# Nanobody substitutions against a bacterial four-helix bundle protein

The surface covered by the nanobody was a helical face of a bacterial four-helix bundle protein, formed mostly by residues near the N-terminus and mixing hydrophobic side chains with charged ones.

Target sequence: MSVDKKVFDIRARTFLFSVRIIKLVDKLPRSISSRAIASQIVRSGTSVGANVEEAQNSSSKKEFIRGLTIALKESRETEYWLKLIAGVGLVPKGRLKSLLEENKELIRILTTIVKNAKKN

Starting nanobody (VHH) sequence: QVQLQESGGGVVGPGGSLRLACAFSGRGYTVYIMAWFRQTPGEERDFVAAIWSSGSYTSYGDFVEGRFTITRDNAKNTVNLQMNFLKPEDTADYYCAAFVLDADDRPFFYWGQGTQVTVSS

Backbone model:
């Protein structure tokens, strides 16, 4: 019963995270380097939620762990791109703060889910 | 200022139907997901149904077994839960929830106050 709520919470959060990544990309400068970074972070940032959804459809615990491990990898890559965007100053720094905080929380949540699934 | 207002709860016999409604009001927010949860005393809230942006994607808890349908009126930021073939096991407080972004794309999660559904013979 509480399991269904926990699963829904991560699905909702990763969906909203994808929306926020798409909106961020639309604000990036149109320079060649910014467009290249935009392409990378759109792929990695939206892949987090896509892999969480795929893991929900898995037929085994092994496949569930594999799917969430991929989501975790994608969330860590996304964190790198967000830090790069901030470090170069491609958008006002205040715009990235809460998105970086949510990315860190998603990494923490996904790490915990994978760790717990491996112990059982 | 944010409000979630549930309505439509009540008492019905087994096999009966009820339609729950929930309206989100909050200036400056965009509603991306609306959902229903239910709770019996001493239990954690259990997921019932959710509907994503624009009504194009839905999800249901396993116990629903095709008996409930969630729909959304995009013009009014309202969601309805049509509950058919109700069983005594469906007796619970039903809570509406909304996942939203504000104008600065910050996420918020809001709960309604709940509406009681009682299925009794």
């Amino acid at each position: 019963m509480s399991v269904d709520k926990k699963v829904f919470d991560i699905r909702a959060r990763t969906f909203l995270f994808s929306v926020r990544i798409i909106k961020l990309v639309d604000k990036l400068p149109r320079s060649i380097s910014s467009r290249a970074i935009a392409s990378q972070i759109v792929r990695s940032g939206t892949s987090v939620g896509a892999n969480v959804e795929e893991a929900q459809n898995s037929s085994s615990k092994k496949e569930f762990i594999r799917g969430l491990t991929i989501a975790l990898k994608e969330s860590r890559e996304t964190e790198y791109w967000l830090k790069l965007i901030a470090g170069v100053g491609l958008v006002p720094k205040g715009r990235l703060k809460s998105l970086l905080e949510e990315n860190k929380e998603l990494i923490r949540i996904l790490t915990t889910i994978v760790k717990n699934a491996k112990k059982n | 200022q944010v409000q979630l207002q549930e309505s439509g709860g009540g008492v019905v016999g087994p096999g009966g139907s009820l339609r729950l409604a929930c309206a989100f009001s909050g200036r400056g927010y965009t509603v991306y997901i609306m959902a229903w949860f239910r709770q019996t005393p001493g239990e954690e809230r259990d997921f019932v149904a959710a509907i994503w942006s624009s009504g194009s994607y839905t999800s249901y808890g396993d116990f629903v077994e095709g008996r409930f349908t969630i729909t959304r009126d995009n013009a009014k930021n309202t969601v309805n839960l049509q509950m058919n073939f109700l069983k005594p096991e469906d007796t619970a407080d039903y809570y509406c929830a909304a996942f939203v972004l504000d104008a600065d794309d910050r996420p918020f999660f809001y709960w309604g106050q709940g509406t009681q559904v009682t299925v009794s013979s």

The structures were predicted, and every binding outcome was computed from their interfaces rather than measured. Each design was built on and compared with the template, meaning the best sequence up to that point. All substitutions were in the nanobody. The first template was the starting sequence, which had no reliable placement on the target.

## Y32Q and Y57R

What the Y32Q/Y57R design did to predicted binding, relative to the template, was reduce it. Tyrosines in CDR1 and CDR2 gave way to flexible polar side chains. Neither sequence docked convincingly, so no particular contact could be blamed.

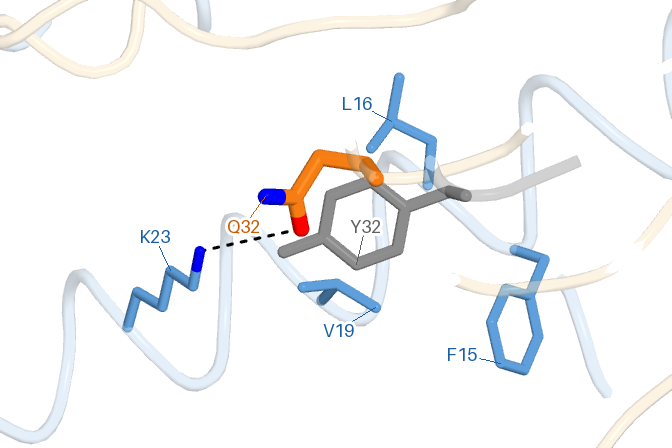
Y32Q near target F15, L16, V19 and K23, with the old side chain gray, the new one orange and target residues blue. Throughout, dashed lines are the polar contacts of just the one model drawn; the description keeps to bonds found in a majority of the models.

## A35K and D105W

The computed verdict on A35K with D105W was detrimental. CDR1 gained a long cationic side chain and CDR3 traded an acid for a bulky ring, while the binding position stayed uncertain.

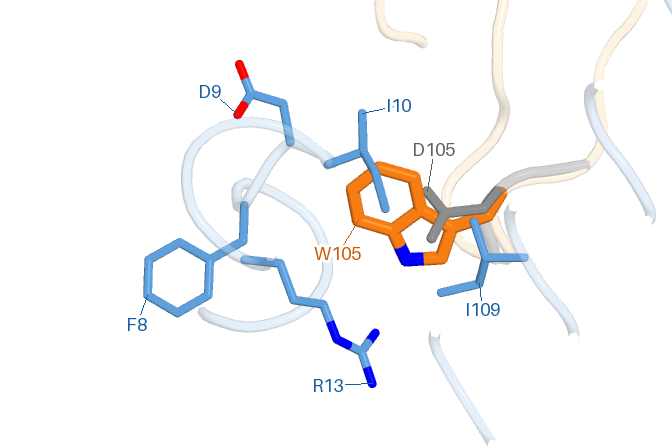
D105W near target F8, D9, I10 and R13, with the old binder laid onto the new pose.

## Y57F and P107I

Carrying Y57F and P107I, the modelled complex appeared less stable than the template. The pair removed a hydroxyl from CDR2 and a backbone constraint from CDR3, with no dependable interface to explain the loss.

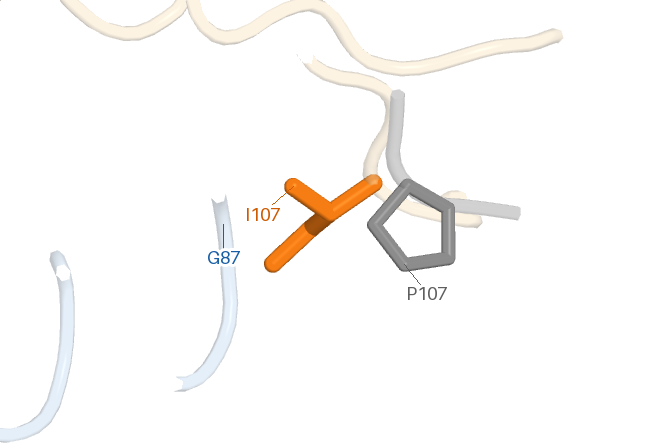
P107I near target G87, with the old binder laid onto the new pose.

## Y32W and D105E

The predicted effect of Y32W with D105E was to weaken binding. Enlarging the CDR1 aromatic and lengthening the CDR3 acid preserved their chemistry but left the nanobody's placement unresolved.

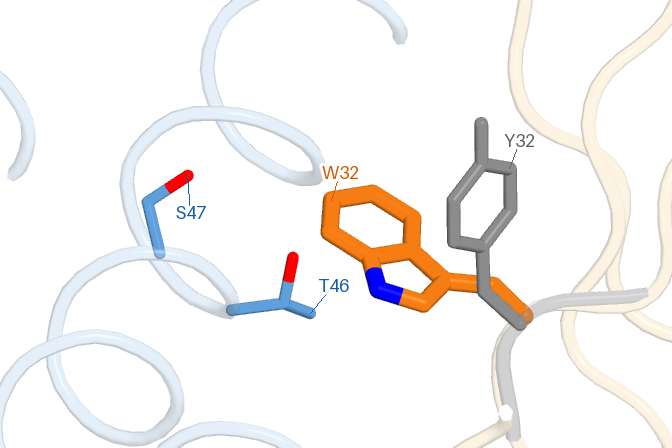
Y32W near target T46 and S47, with the old binder superimposed on the new pose.

## S53Y and L101E

S53Y with L101E was judged detrimental in prediction. A ring entered CDR2 and a charge replaced a hydrophobic side chain in CDR3, again without trustworthy contacts to interpret.

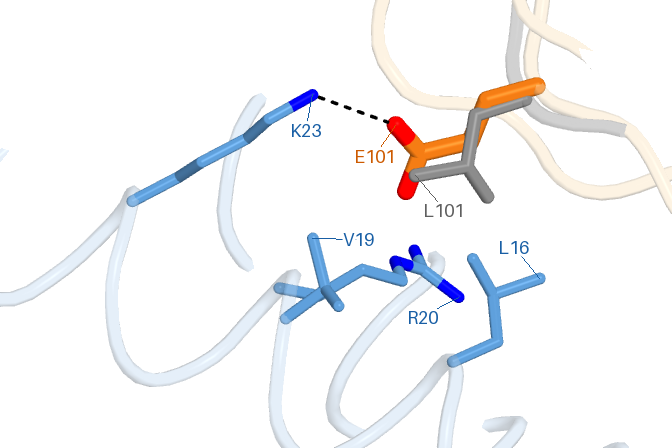
L101E near target L16, V19, R20 and K23.

## I33V and Y57H

With I33V and Y57H, the predicted complex looked less stable than the template. Smaller side chains in CDR1 and CDR2 did not settle the docking.

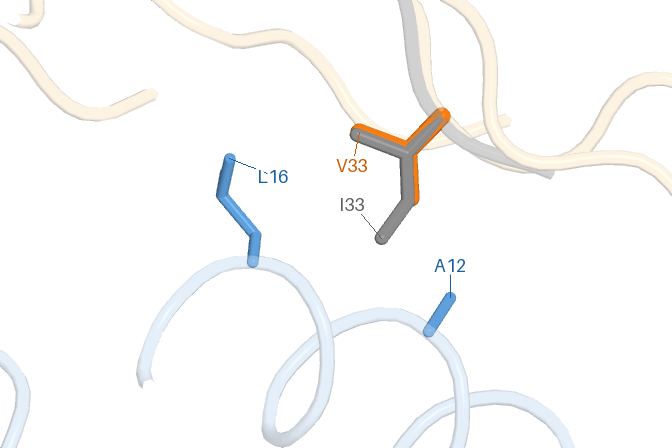
I33V near target A12 and L16, with the old binder laid onto the new pose.

## Y32L and F99N

What Y32L and F99N did to computed binding was lower it. CDR1 and CDR3 each lost an aromatic ring, and no clear binding mode emerged. The starting sequence remained the template.

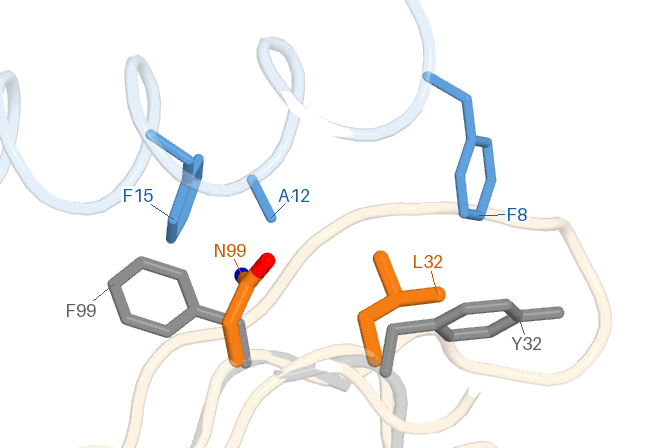
F99N and Y32L near target F8, A12 and F15, with the old binder superimposed on the new pose.

## A103P and F109R

The predicted verdict on A103P with F109R was strongly beneficial. The nanobody now took a well-defined position, in which its R109 in CDR3 formed a salt bridge with target D9, despite lying near the like charge of target K5. Phenylalanine could not have supplied that pairing.

Binder P103 made no consistent target contact, though proline may have stiffened the loop. Neither substitution was tested alone, and both were carried into the new template.

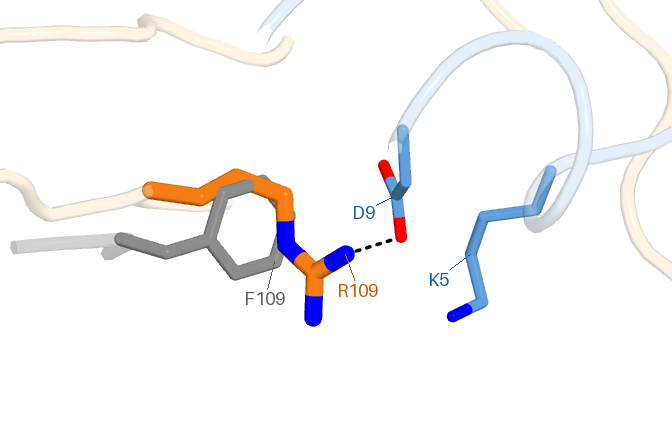
F109R near target K5 and D9.

## I33K and P107D

Carrying I33K and P107D, the modelled complex appeared far less stable than the template. Binder I33 in CDR1 had rested against target F8, A12 and F15, a hydrophobic patch where burying lysine would probably be costly. Binder P107 in CDR3 had lain against target R20. Although aspartate could in principle pair with that arginine, the design lost its defined placement.

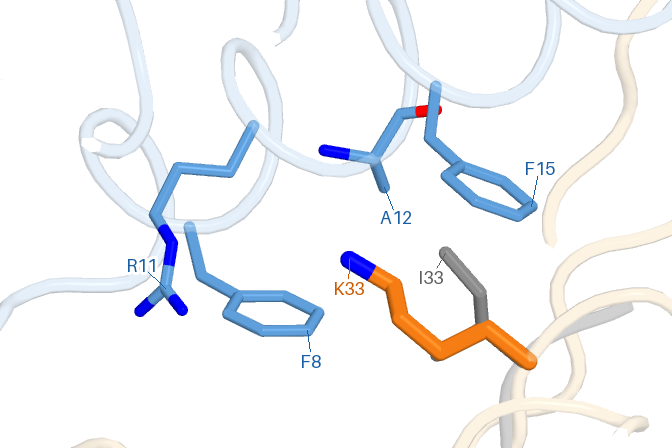
I33K near target F8, R11, A12 and F15, with the variant laid onto the template's pose.

## F99S and L101F

The expected effect of F99S with L101F was to reduce binding sharply. In CDR3, F99 had covered target F8 and A12, while L101 had fitted against target L16 and R20. Docking became unreliable, perhaps because serine left a gap, phenylalanine fitted the leucine site poorly, or both.

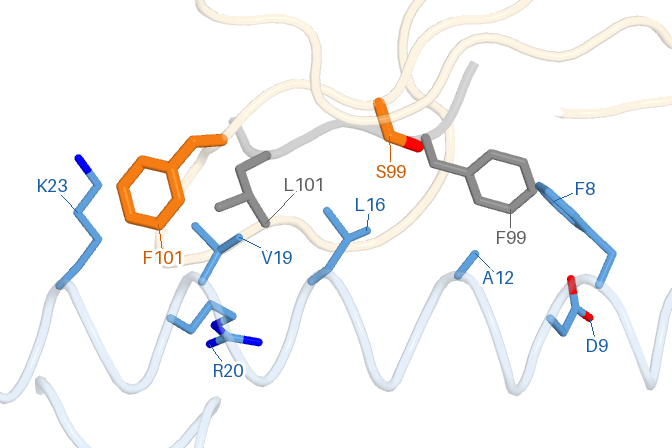
L101F and F99S near target F8, A12, L16 and R20.

## V100L and L101K

V100L with L101K was computed to be highly detrimental. In the template's CDR3, V100 only grazed target L16, whereas L101 sat against target L16 and R20. The variant adopted a different pose, with binder L100 making no lasting contact and K101 just brushing target A50 and N51. Replacing a packed leucine with a cation beside target R20 plausibly disfavored the earlier arrangement.

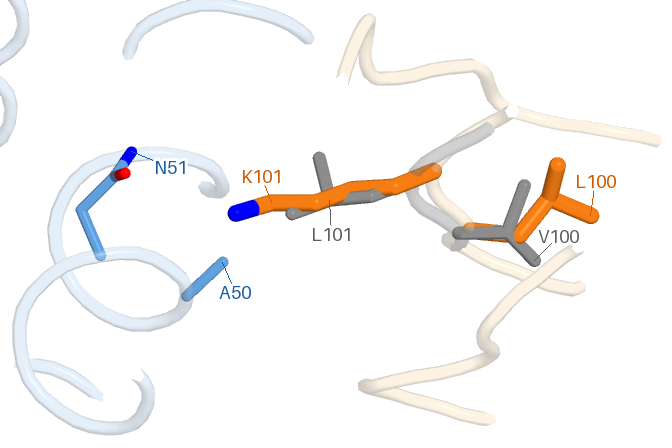
L101K and V100L with target A50 and N51, the old binder laid onto the new pose.

## Y32S and A50I

With Y32S and A50I, the predicted complex looked much less stable than the template. Binder Y32 in CDR1 had spanned target F15, L16 and V19, and binder A50 in CDR2 had met target F8. Serine probably gave up hydrophobic coverage and isoleucine may have crowded the target ring, but no reliable pose remained to distinguish these effects.

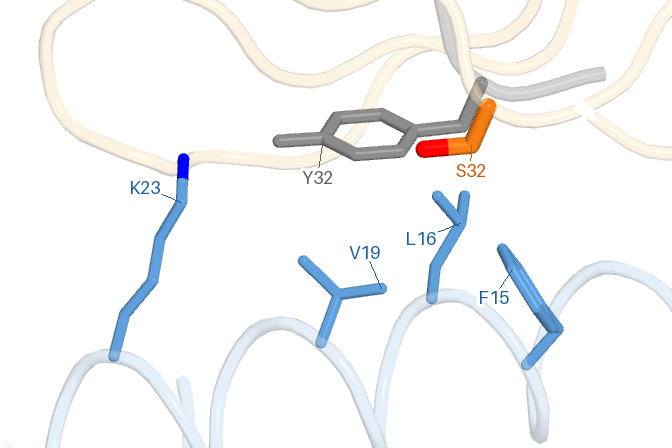
Y32S near target F15, L16, V19 and K23.

## D105W and R106T

What D105W and R106T did to predicted binding was cut it greatly. In CDR3, D105 had made a backbone hydrogen bond to target R20 and lain against target K23 in a salt bridge, while R106 only skimmed target S98. The variant could not be placed with confidence. Loss of the charge pair was a plausible cause, though it was not isolated.

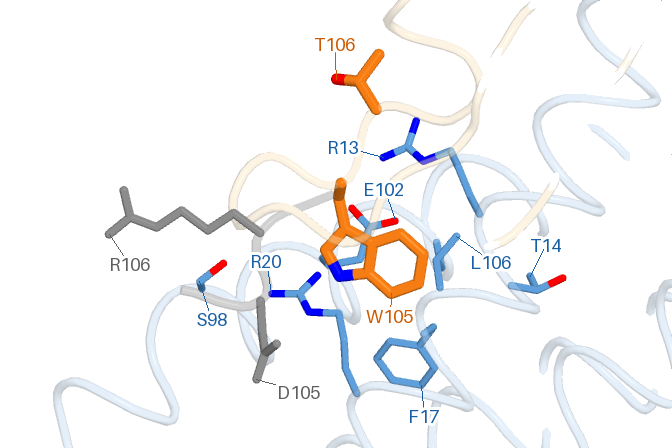
D105W and R106T near target R13, F17, R20 and S98, with the variant laid onto the template's pose.

## S59G and P107A

The computed verdict on S59G with P107A was severely detrimental. Binder S59 in CDR2 had hydrogen-bonded to target R11, and binder P107 had leaned on target R20. Both substitutions removed side-chain atoms and freed the backbone, which may explain why the docking became uncertain.

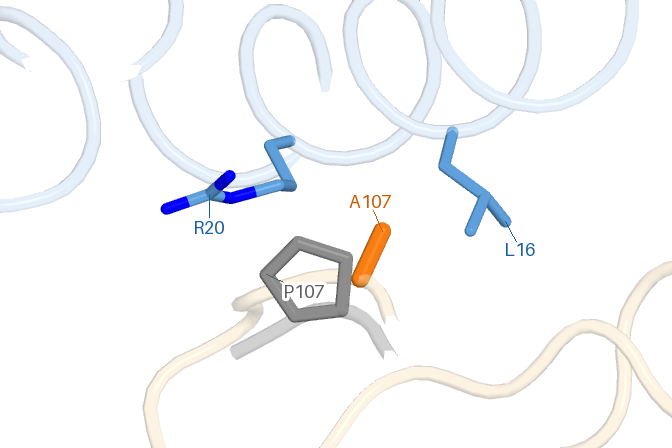
P107A near target L16 and R20, with the variant superimposed on the template's pose.

## P107A and R109Y

Carrying P107A and R109Y, the modelled complex appeared less stable than the template. Binder A107 made only glancing contact with target L16 and R20, and binder Y109 lay against target R13 in place of the salt bridge to target D9.

Elsewhere, binder F99 gained contact with target L16, and binder L101 with target K23. The added packing apparently did not make up for losing the proline and the charge pair.

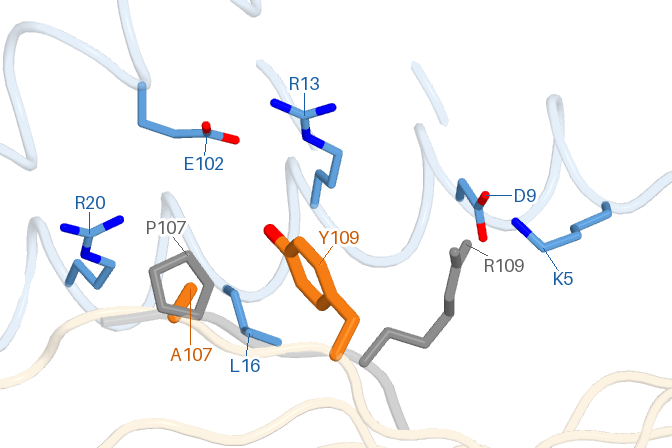
R109Y and P107A near target K5, D9, R13, L16 and R20.

## F99W and D105Y

The predicted effect of F99W with D105Y was a large loss of binding. No dependable pose survived these CDR3 changes. Tryptophan may have been too bulky for the site over target F8 and A12, and tyrosine lacked the charge that had paired with target K23.

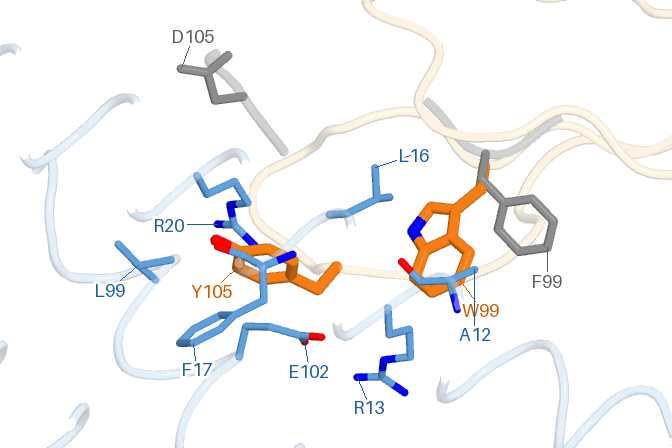
D105Y and F99W near target A12, R13, L16 and R20, with the variant laid onto the template's pose.

## A35G and F99Y

A35G with F99Y was judged beneficial in prediction. Binder Y99 kept the ring contacts with target F8 and A12 and added a hydrogen bond to target D9, suiting a site where hydrophobic surface bordered an acid. Binder L101 also reached target V19.

In CDR1, G35 gave up alanine's contact with target F8. It may have made room for the tyrosine, but their contributions were not separated. Both substitutions were kept.

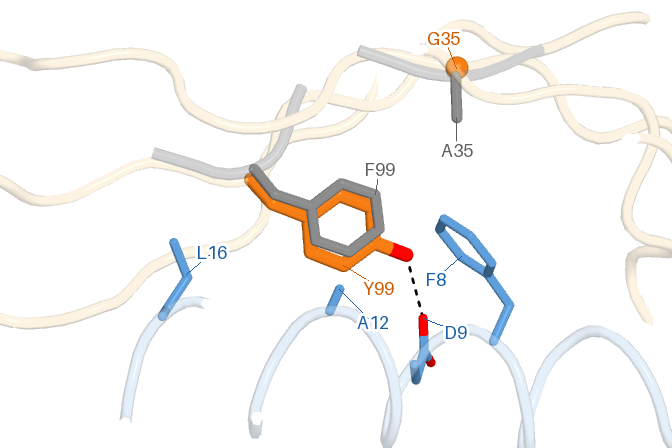
F99Y and A35G near target F8, D9, A12 and L16.

## A35G, F99Y, A103P and F109R together

The best design overall carried these four substitutions. It had a confidently modelled interface and was predicted to bind far better than the starting nanobody.

Final sequence: QVQLQESGGGVVGPGGSLRLACAFSGRGYTVYIMGWFRQTPGEERDFVAAIWSSGSYTSYGDFVEGRFTITRDNAKNTVNLQMNFLKPEDTADYYCAAYVLDPDDRPFRYWGQGTQVTVSS

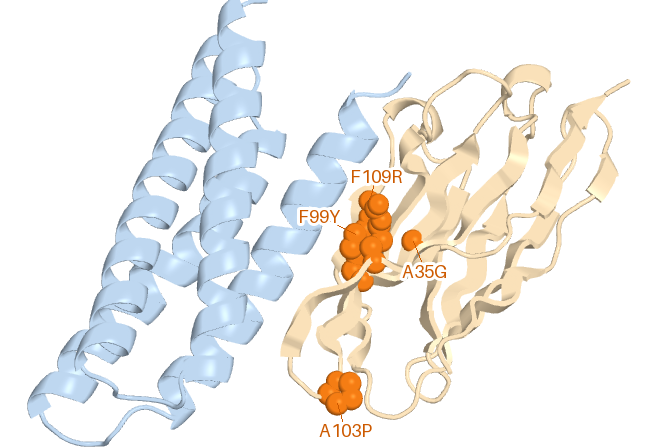
The whole final complex, with the target pale blue, the binder pale orange and the side chains that differ from the start as orange spheres.

## What the target wanted from a binder

The predictions favored aromatic and aliphatic coverage of the stripe formed by target F8, A12, F15, L16 and V19. Binder Y32, I33, W52, Y99 and L101 supplied it, along with the small A50. The nanobody framework extended the interface, with F47 against target D4 and F8, and F37 and W111 against target K5.

Around the stripe, the favored side chains were polar partners: binder R109 and Y99 for target D9, binder D105 for target K23, binder S59 for target R11, and binder Y57 for target R11 and E53. The best design also had prolines at binder positions 103 and 107 and glycine at 35, which may have helped through shape.

The predictions disfavored designs that put lysine at binder position 33 or 101, serine at 32, serine or tryptophan at 99, or an aromatic in place of the charge at 105 or 109, as well as those that replaced binder P107. Because substitutions always came in pairs, each single-position preference remained an inference.